# Substitutions in a minibinder against a ParE-like toxin

The target is a type II bacterial toxin-antitoxin system ParE-like toxin domain-containing protein from Halanaerobiales.

Target sequence: MSDYSIEIIHLIKNDLKKLKHQKEDAINQIISLENNPVKKSKSLSGILKGLRSFQFTLADGQYRAIFKILEDNKVYLLIIIGSRQNIYLEAKRRVKSLKKQVLI

Starting binder sequence: SEETTRRILRYARRIGQRKGRALLRRLLRAAGPGASEEERARIRSRARRAALFLHLLVYANATEKDIEQQ

Predicted starting complex, target first:
Amino acid sequence: MSDYSIEIIHLIKNDLKKLKHQKEDAINQIISLENNPVKKSKSLSGILKGLRSFQFTLADGQYRAIFKILEDNKVYLLIIIGSRQNIYLEAKRRVKSLKKQVLI
Amino acid sequence: SEETTRRILRYARRIGQRKGRALLRRLLRAAGPGASEEERARIRSRARRAALFLHLLVYANATEKDIEQQ
Repeated sequence: MSDYSIEIIHLIKNDLKKLKHQKEDAINQIISLENNPVKKSKSLSGILKGLRSFQFTLADGQYRAIFKILEDNKVYLLIIIGSRQNIYLEAKRRVKSLKKQVLI
Repeated sequence: SEETTRRILRYARRIGQRKGRALLRRLLRAAGPGASEEERARIRSRARRAALFLHLLVYANATEKDIEQQ
């Protein structure tokens, strides 16, 4: 099994804050990605090509963590955490911004 | 601000790393020289998860005031 370290973009702080009382449960599920992140996630396409989506469930519904695996550094970079609805529109915005800053 | 958030991220990472190292030392010492490699691997994984958990939790909750005390 490969072990990855986690890196976060600065926008993740607000994503976590929006989870309020559920943030600890969400964090516990997201850190499980340190083991077998490819097996636990799905590859994305289109403008999000090269990113992966991890689906998890909190008390109020279905959530996604969208991330990129940086294989040469054994790092998975968290890009966005959010509910199933509307997460992909915001993810597209963040990806455009990150590419402009040459961060991914 | 983006710069303030990056400083909070670095702070949170340091806090998580400190917890992970402390827990690792404590658990390995408690397990002793007779512990199996499987048990040692479980201890390392537990310490790593504790570091990651605290890193993200502190990052979510910390403010600029917390980093002014460094």

All structures and outcomes here are computed rather than measured, so real binding may differ.

1. What does Y59Q do in the binder's second helix? Prediction: it is strongly deleterious relative to the template, meaning the best design so far, here the starting sequence. Binder Y59 rests against target I8, I12 and K13 and hydrogen bonds to the backbone of target I9, H10 and K13. The variant cannot be placed reliably on the target. Glutamine can also form hydrogen bonds, so the likelier loss is the ring's nonpolar bulk.

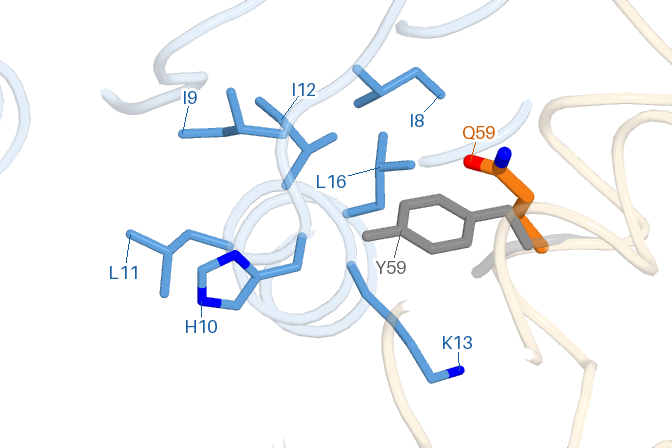
Y59Q near target I8, I12 and K13, with the old side chain in gray, the new one in orange and target residues in blue. The close-ups each come from a single predicted structure, whose polar contacts are dashed; a bond that most other predictions lack is treated as absent in the text.

2. How does L56V, one turn earlier in that helix, fare? Prediction: affinity is expected to be much lower. Binder L56 sits against target I6, I8 and I27, a hydrophobic patch, and with valine no dependable complex emerges. Valine is nonpolar too, but it is shorter and less suited to a helix, so it may fail to reach into the patch.

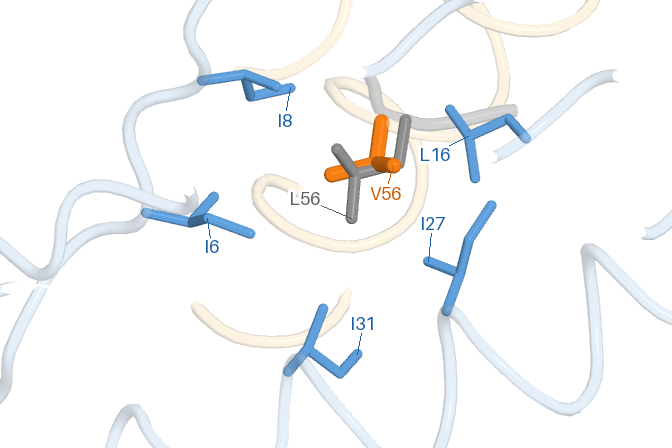
L56V beside target I6, I8 and I27.

3. What follows from combining R48L, R49K and F53A in helix 2? Prediction: the set is highly deleterious. In the template, R48 forms salt bridges with target D3 and E34, R49 hydrogen bonds to target N35, and F53 covers target E24, I27 and N28. The variant's position is uncertain. Lysine retains a positive charge, which makes the lost charge at 48 and the lost ring at 53 more obvious suspects, though their effects cannot be separated.

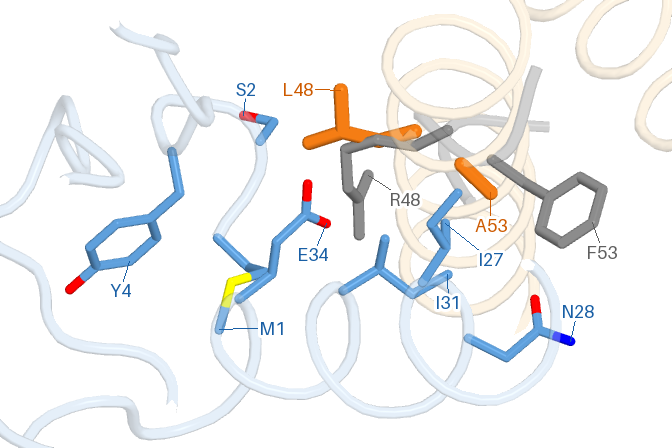
R48L and F53A with target I27, N28, I31 and E34.

4. What happens when T5N and R13H in helix 1 accompany A60Y in helix 2? Prediction: modelled affinity falls sharply. Binder T5 touches target H10, R13 pairs with target E7, and A60 lies against target L16 while its backbone hydrogen bonds to target K13. No clear binding mode remains. Mostly uncharged histidine could weaken the salt bridge, and tyrosine could be too large for alanine's space.

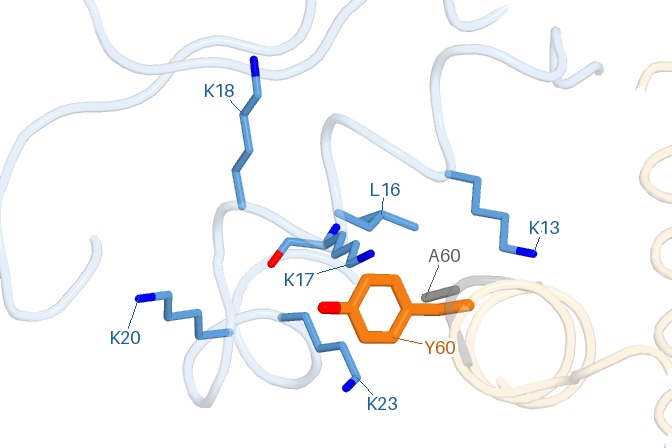
A60Y among target K13, L16, K17 and K23.

5. How does the pair L52K and A60L compare with the template? Prediction: it is markedly deleterious. Binder L52, on helix 2, contacts target I6, I31 and E34. Although lysine could in principle pair with that glutamate, it also brings a charge toward the isoleucines, while leucine at 60 may crowd target L16. Without a trustworthy model of the complex, either explanation remains possible.

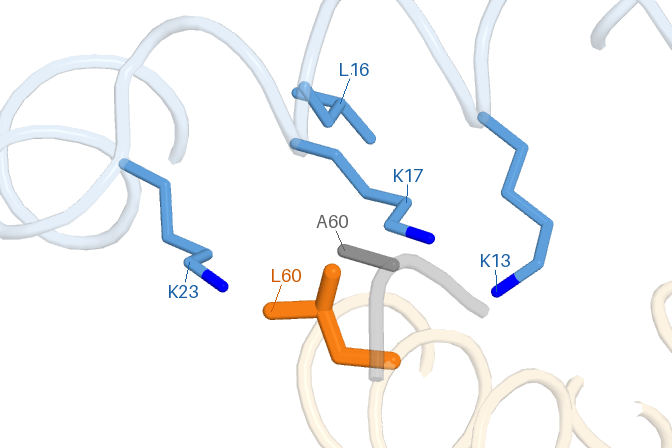
A60L next to target K13, L16 and K23.

6. What if L52K comes with R48Y instead? Prediction: computed affinity is again far lower. Tyrosine cannot reproduce the salt bridges from binder R48 to target D3 and E34, and the variant has no well-defined placement. Sharing L52K with step 5 suggests that charge suits position 52 poorly, but that substitution is never tested alone.

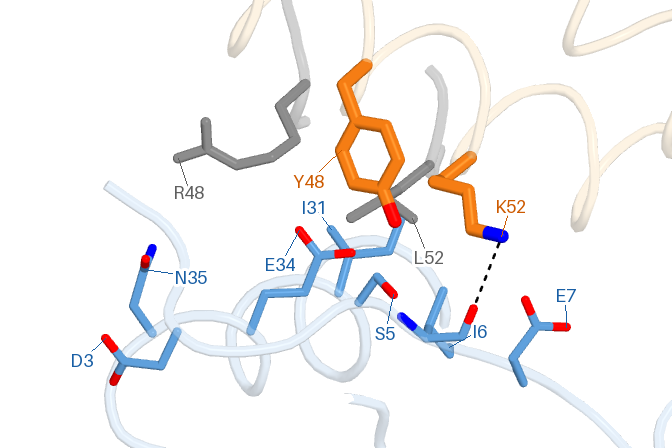
R48Y and L52K near target D3, I6, I31 and E34.

7. What is the effect of L56H? Prediction: it is severely deleterious. Histidine puts a polar ring where leucine meets target I6, I8 and I27, and the resulting complex is too uncertain to interpret. Together with step 2, this suggests that binder position 56 needs both nonpolar character and a shape like leucine's.

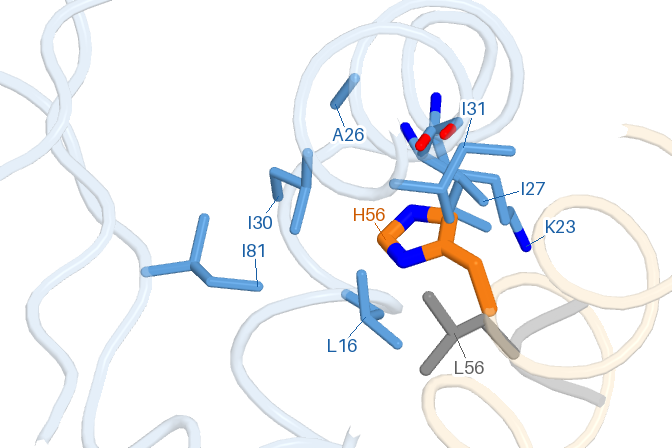
L56H with target L16, I27, I30 and I31.

8. How does the binder respond to L52P? Prediction: its expected affinity drops steeply. Leucine's contacts with target I6, I31 and E34 give way to no convincing interface. Proline lacks the backbone NH needed for helical hydrogen bonding, so it may distort helix 2 as well as remove the leucine's packing.

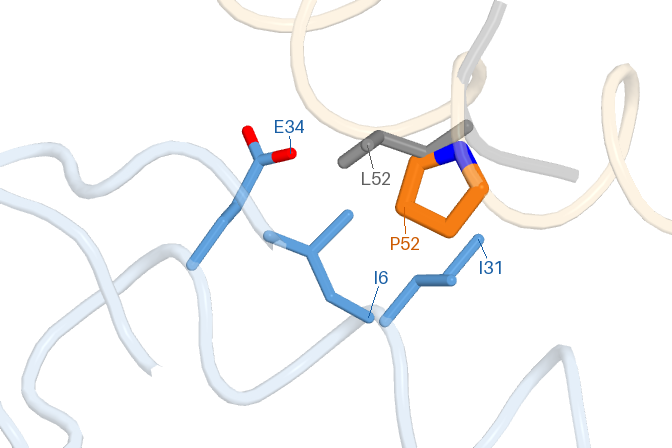
L52P beside target I6, I31 and E34.

9. What do F53Y and L56V do together? Prediction: they are strongly deleterious. The original binder residues both touch target I27, and the variant cannot be positioned with confidence. Because L56V alone is already very costly in step 2, this result says little about adding a hydroxyl near target E24 and N28.

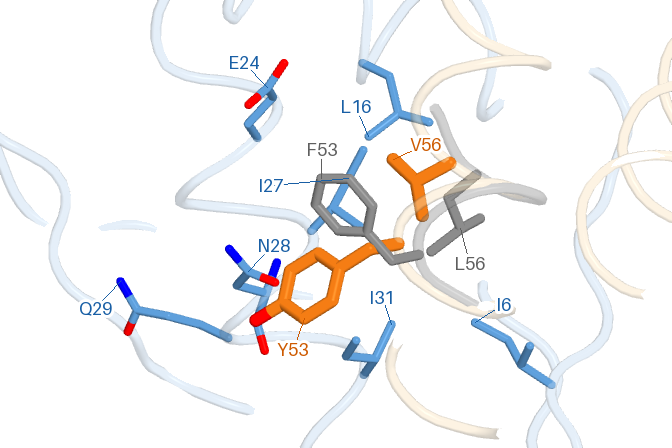
F53Y and L56V near target I6, E24, I27 and N28.

10. What comes of E2Y, R49L and N61Y? Prediction: modelled affinity is much lower. Binder E2, at the start of helix 1, touches target H10, while binder R49 and N61 hydrogen bond to target N35 and K23 respectively. Leucine removes a positive charge near target K40, but also gives up side-chain hydrogen bonding. Lost polar contacts or added bulk could be responsible, and there is no reliable structure to distinguish them.

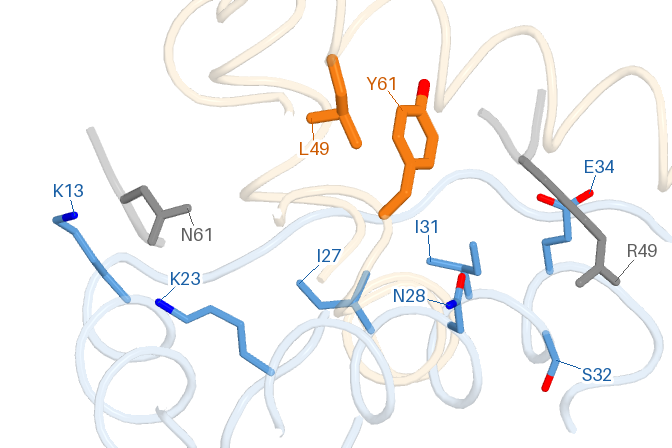
R49L and N61Y with target K23, I31 and E34.

11. How do R13K and Y59L affect the design? Prediction: the pair is beneficial, and both substitutions enter the template. Binder K13 preserves the salt bridge to target E7. L59 gives up tyrosine's side-chain hydrogen bonds and its contact with target I12, yet still lies against target I8 and K13. Elsewhere, binder H55 gains target I8, L56 gains target L16, L9 moves from target I8 to H10, and A60 loses its backbone bond to target K13. Neither substitution can take sole credit, but the contrast with glutamine suggests that nonpolar packing matters more at 59 than side-chain hydrogen bonds.

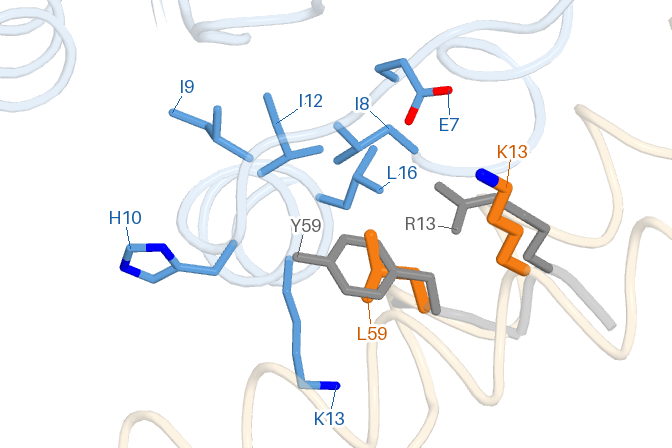
Y59L and R13K near target E7, I8, I12 and K13.

12. What results from L24G, R49M and A60I? Prediction: computed affinity is far below that of the new template. Binder L24 makes no lasting target contact, R49 only grazes target I31, E34 and N35, and A60 fits against target L16 and K23. The variant's binding mode is unresolved. Glycine may loosen helix 1, or isoleucine may overfill position 60, as suspected for tyrosine and leucine.

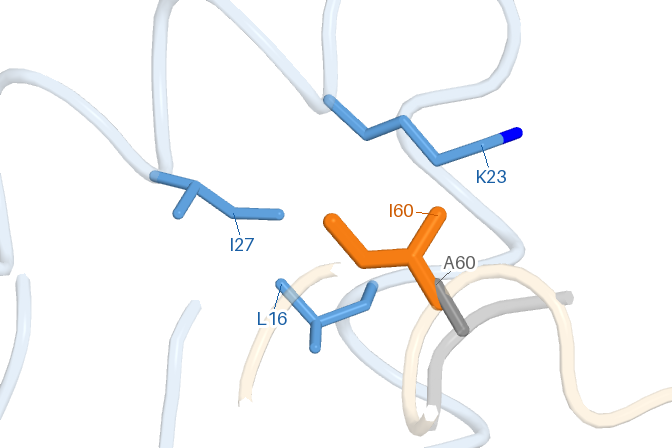
A60I beside target L16, K23 and I27.

13. What does H55F do in helix 2? Prediction: modelled affinity is higher, and F55 is carried forward. Histidine touches target I8, whereas phenylalanine meets target Y4. Binder K13 also gains packing and a backbone hydrogen bond with that tyrosine, while binder L9 returns from target H10 to I8 and L56 loses target I8. The gain belongs to this single substitution, plausibly because a nonpolar ring better complements the target's aromatic side chain.

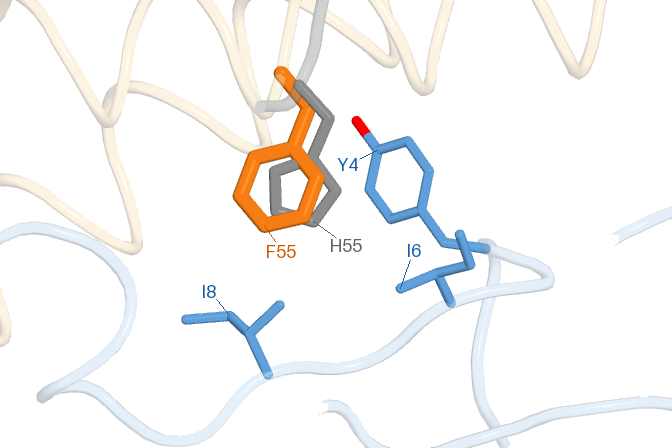
H55F with target Y4, I6 and I8.

14. How does F53I fare on its own? Prediction: it is deleterious, so the template keeps F53. The phenyl ring spans target E24, I27, N28 and I31, of which isoleucine retains only I31. Binder N61 also loses its hydrogen bond to target K23, although A60 gains contact with that lysine. Hydrophobicity alone appears insufficient here, as a broad ring covers more of the target helix.

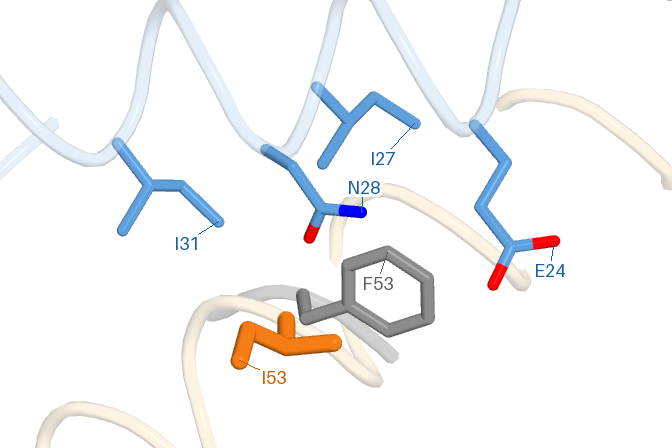
F53I near target E24, I27, N28 and I31.

15. What happens with L59K? Prediction: expected affinity is far lower. Leucine rests on target I8 and K13, while the lysine variant yields no credible complex. A positive charge probably sits poorly next to an isoleucine and another lysine, in keeping with the result for polar glutamine in step 1.

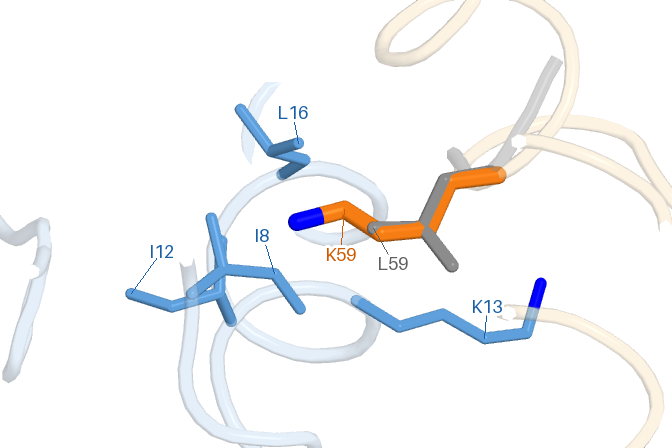
L59K among target I8, I12, K13 and L16.

16. What is the combined effect of Q17H in helix 1 with L59F and N61D in helix 2? Prediction: it is beneficial, and all three join the template. Binder H17 keeps glutamine's packing and backbone bond with target Y4 but loses the hydrogen bond to target D3. F59 extends leucine's contacts to target H10 and I12, and D61 turns a hydrogen bond with target K23 into a salt bridge. Binder L52 picks up target E34, L56 regains target I8 and A60 recovers its backbone bond to target K13, which binder I8 no longer touches. Fuller packing and charge pairing are both plausible contributors, though neither is isolated.

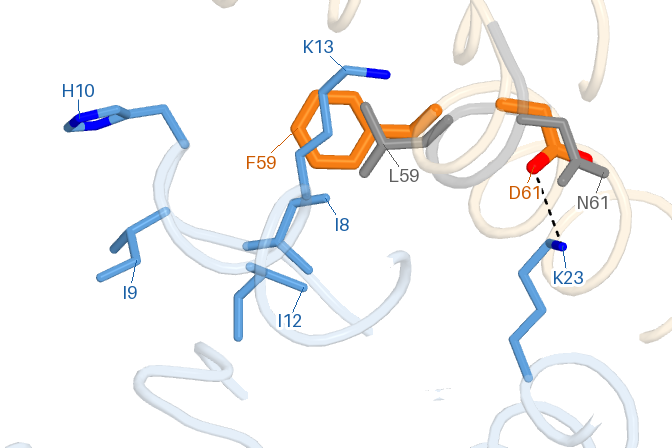
L59F and N61D with target I8, H10, I12, K13 and K23.

17. How does T5D in helix 1 compare? Prediction: it is about neutral, and the template retains T5. Aspartate still touches target H10 and adds a hydrogen bond to it. Meanwhile, binder K13 and H17 lose their backbone bonds to target Y4, and the lysine also loses its packing there. These changes may offset each other, so an added hydrogen bond need not improve a design.

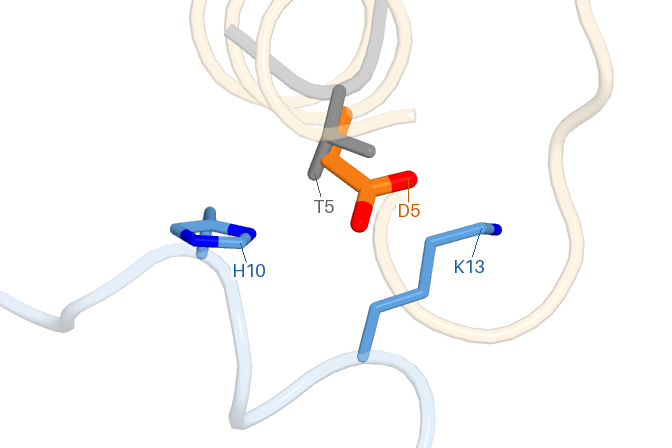
T5D beside target H10 and K13.

18. What do E2T, H17A and F53H do together? Prediction: computed affinity is lower, and the template is unchanged. Binder T2 still touches target H10, but A17 makes no persistent contact, and binder K13 and L52 also part from target Y4. H53 lies against target E24, I27 and I31 and hydrogen bonds to target E24 and N28. The cost may come from uncovering target Y4, from placing a more polar ring over the isoleucines, or from both.

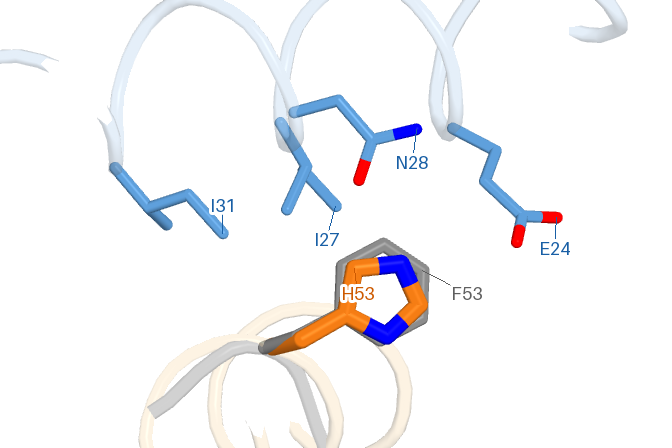
F53H near target E24, I27, N28 and I31.

The best design overall is the template from step 16, carrying R13K, Q17H, H55F, Y59F (by way of leucine) and N61D. Its predicted affinity is much higher than that of the starting binder, and its interface is modelled with confidence.

Final binder sequence: SEETTRRILRYAKRIGHRKGRALLRRLLRAAGPGASEEERARIRSRARRAALFLFLLVFADATEKDIEQQ

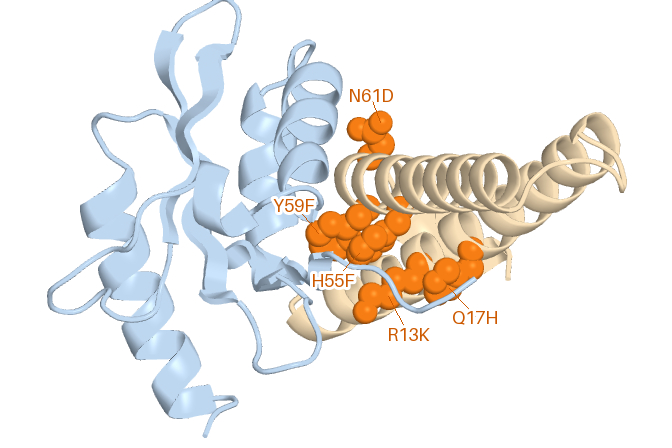
The whole final complex, with the target in pale blue, the binder in pale orange and side chains that differ from the start as orange spheres.

For this target, the predictions favor a hydrophobic face on binder helix 2. Leucines at 52 and 56 cover the patch formed by target I6, I8, I27 and I31, and phenylalanine at 53 spreads across the target helix from E24 to I31. Phenylalanine at 55, the only substitution predicted to help in isolation, meets target Y4 and I8. Position 59 suits a large hydrophobic side chain against target I8 and K13 and appears not to need a hydroxyl.

Around this core, the favored design pairs binder K13 with target E7, R48 with target E34 and D61 with target K23, and rests helix 1 against target Y4 and H10. It also keeps a small alanine at 60. The evidence for these choices is less direct, since it comes mostly from combined substitutions.

The predictions argue against glutamine or lysine at 59, shorter or polar residues at 56, proline at 52 and removal of the ring at 53. More tentatively, they also disfavor positive charge at 52 and added bulk at 60.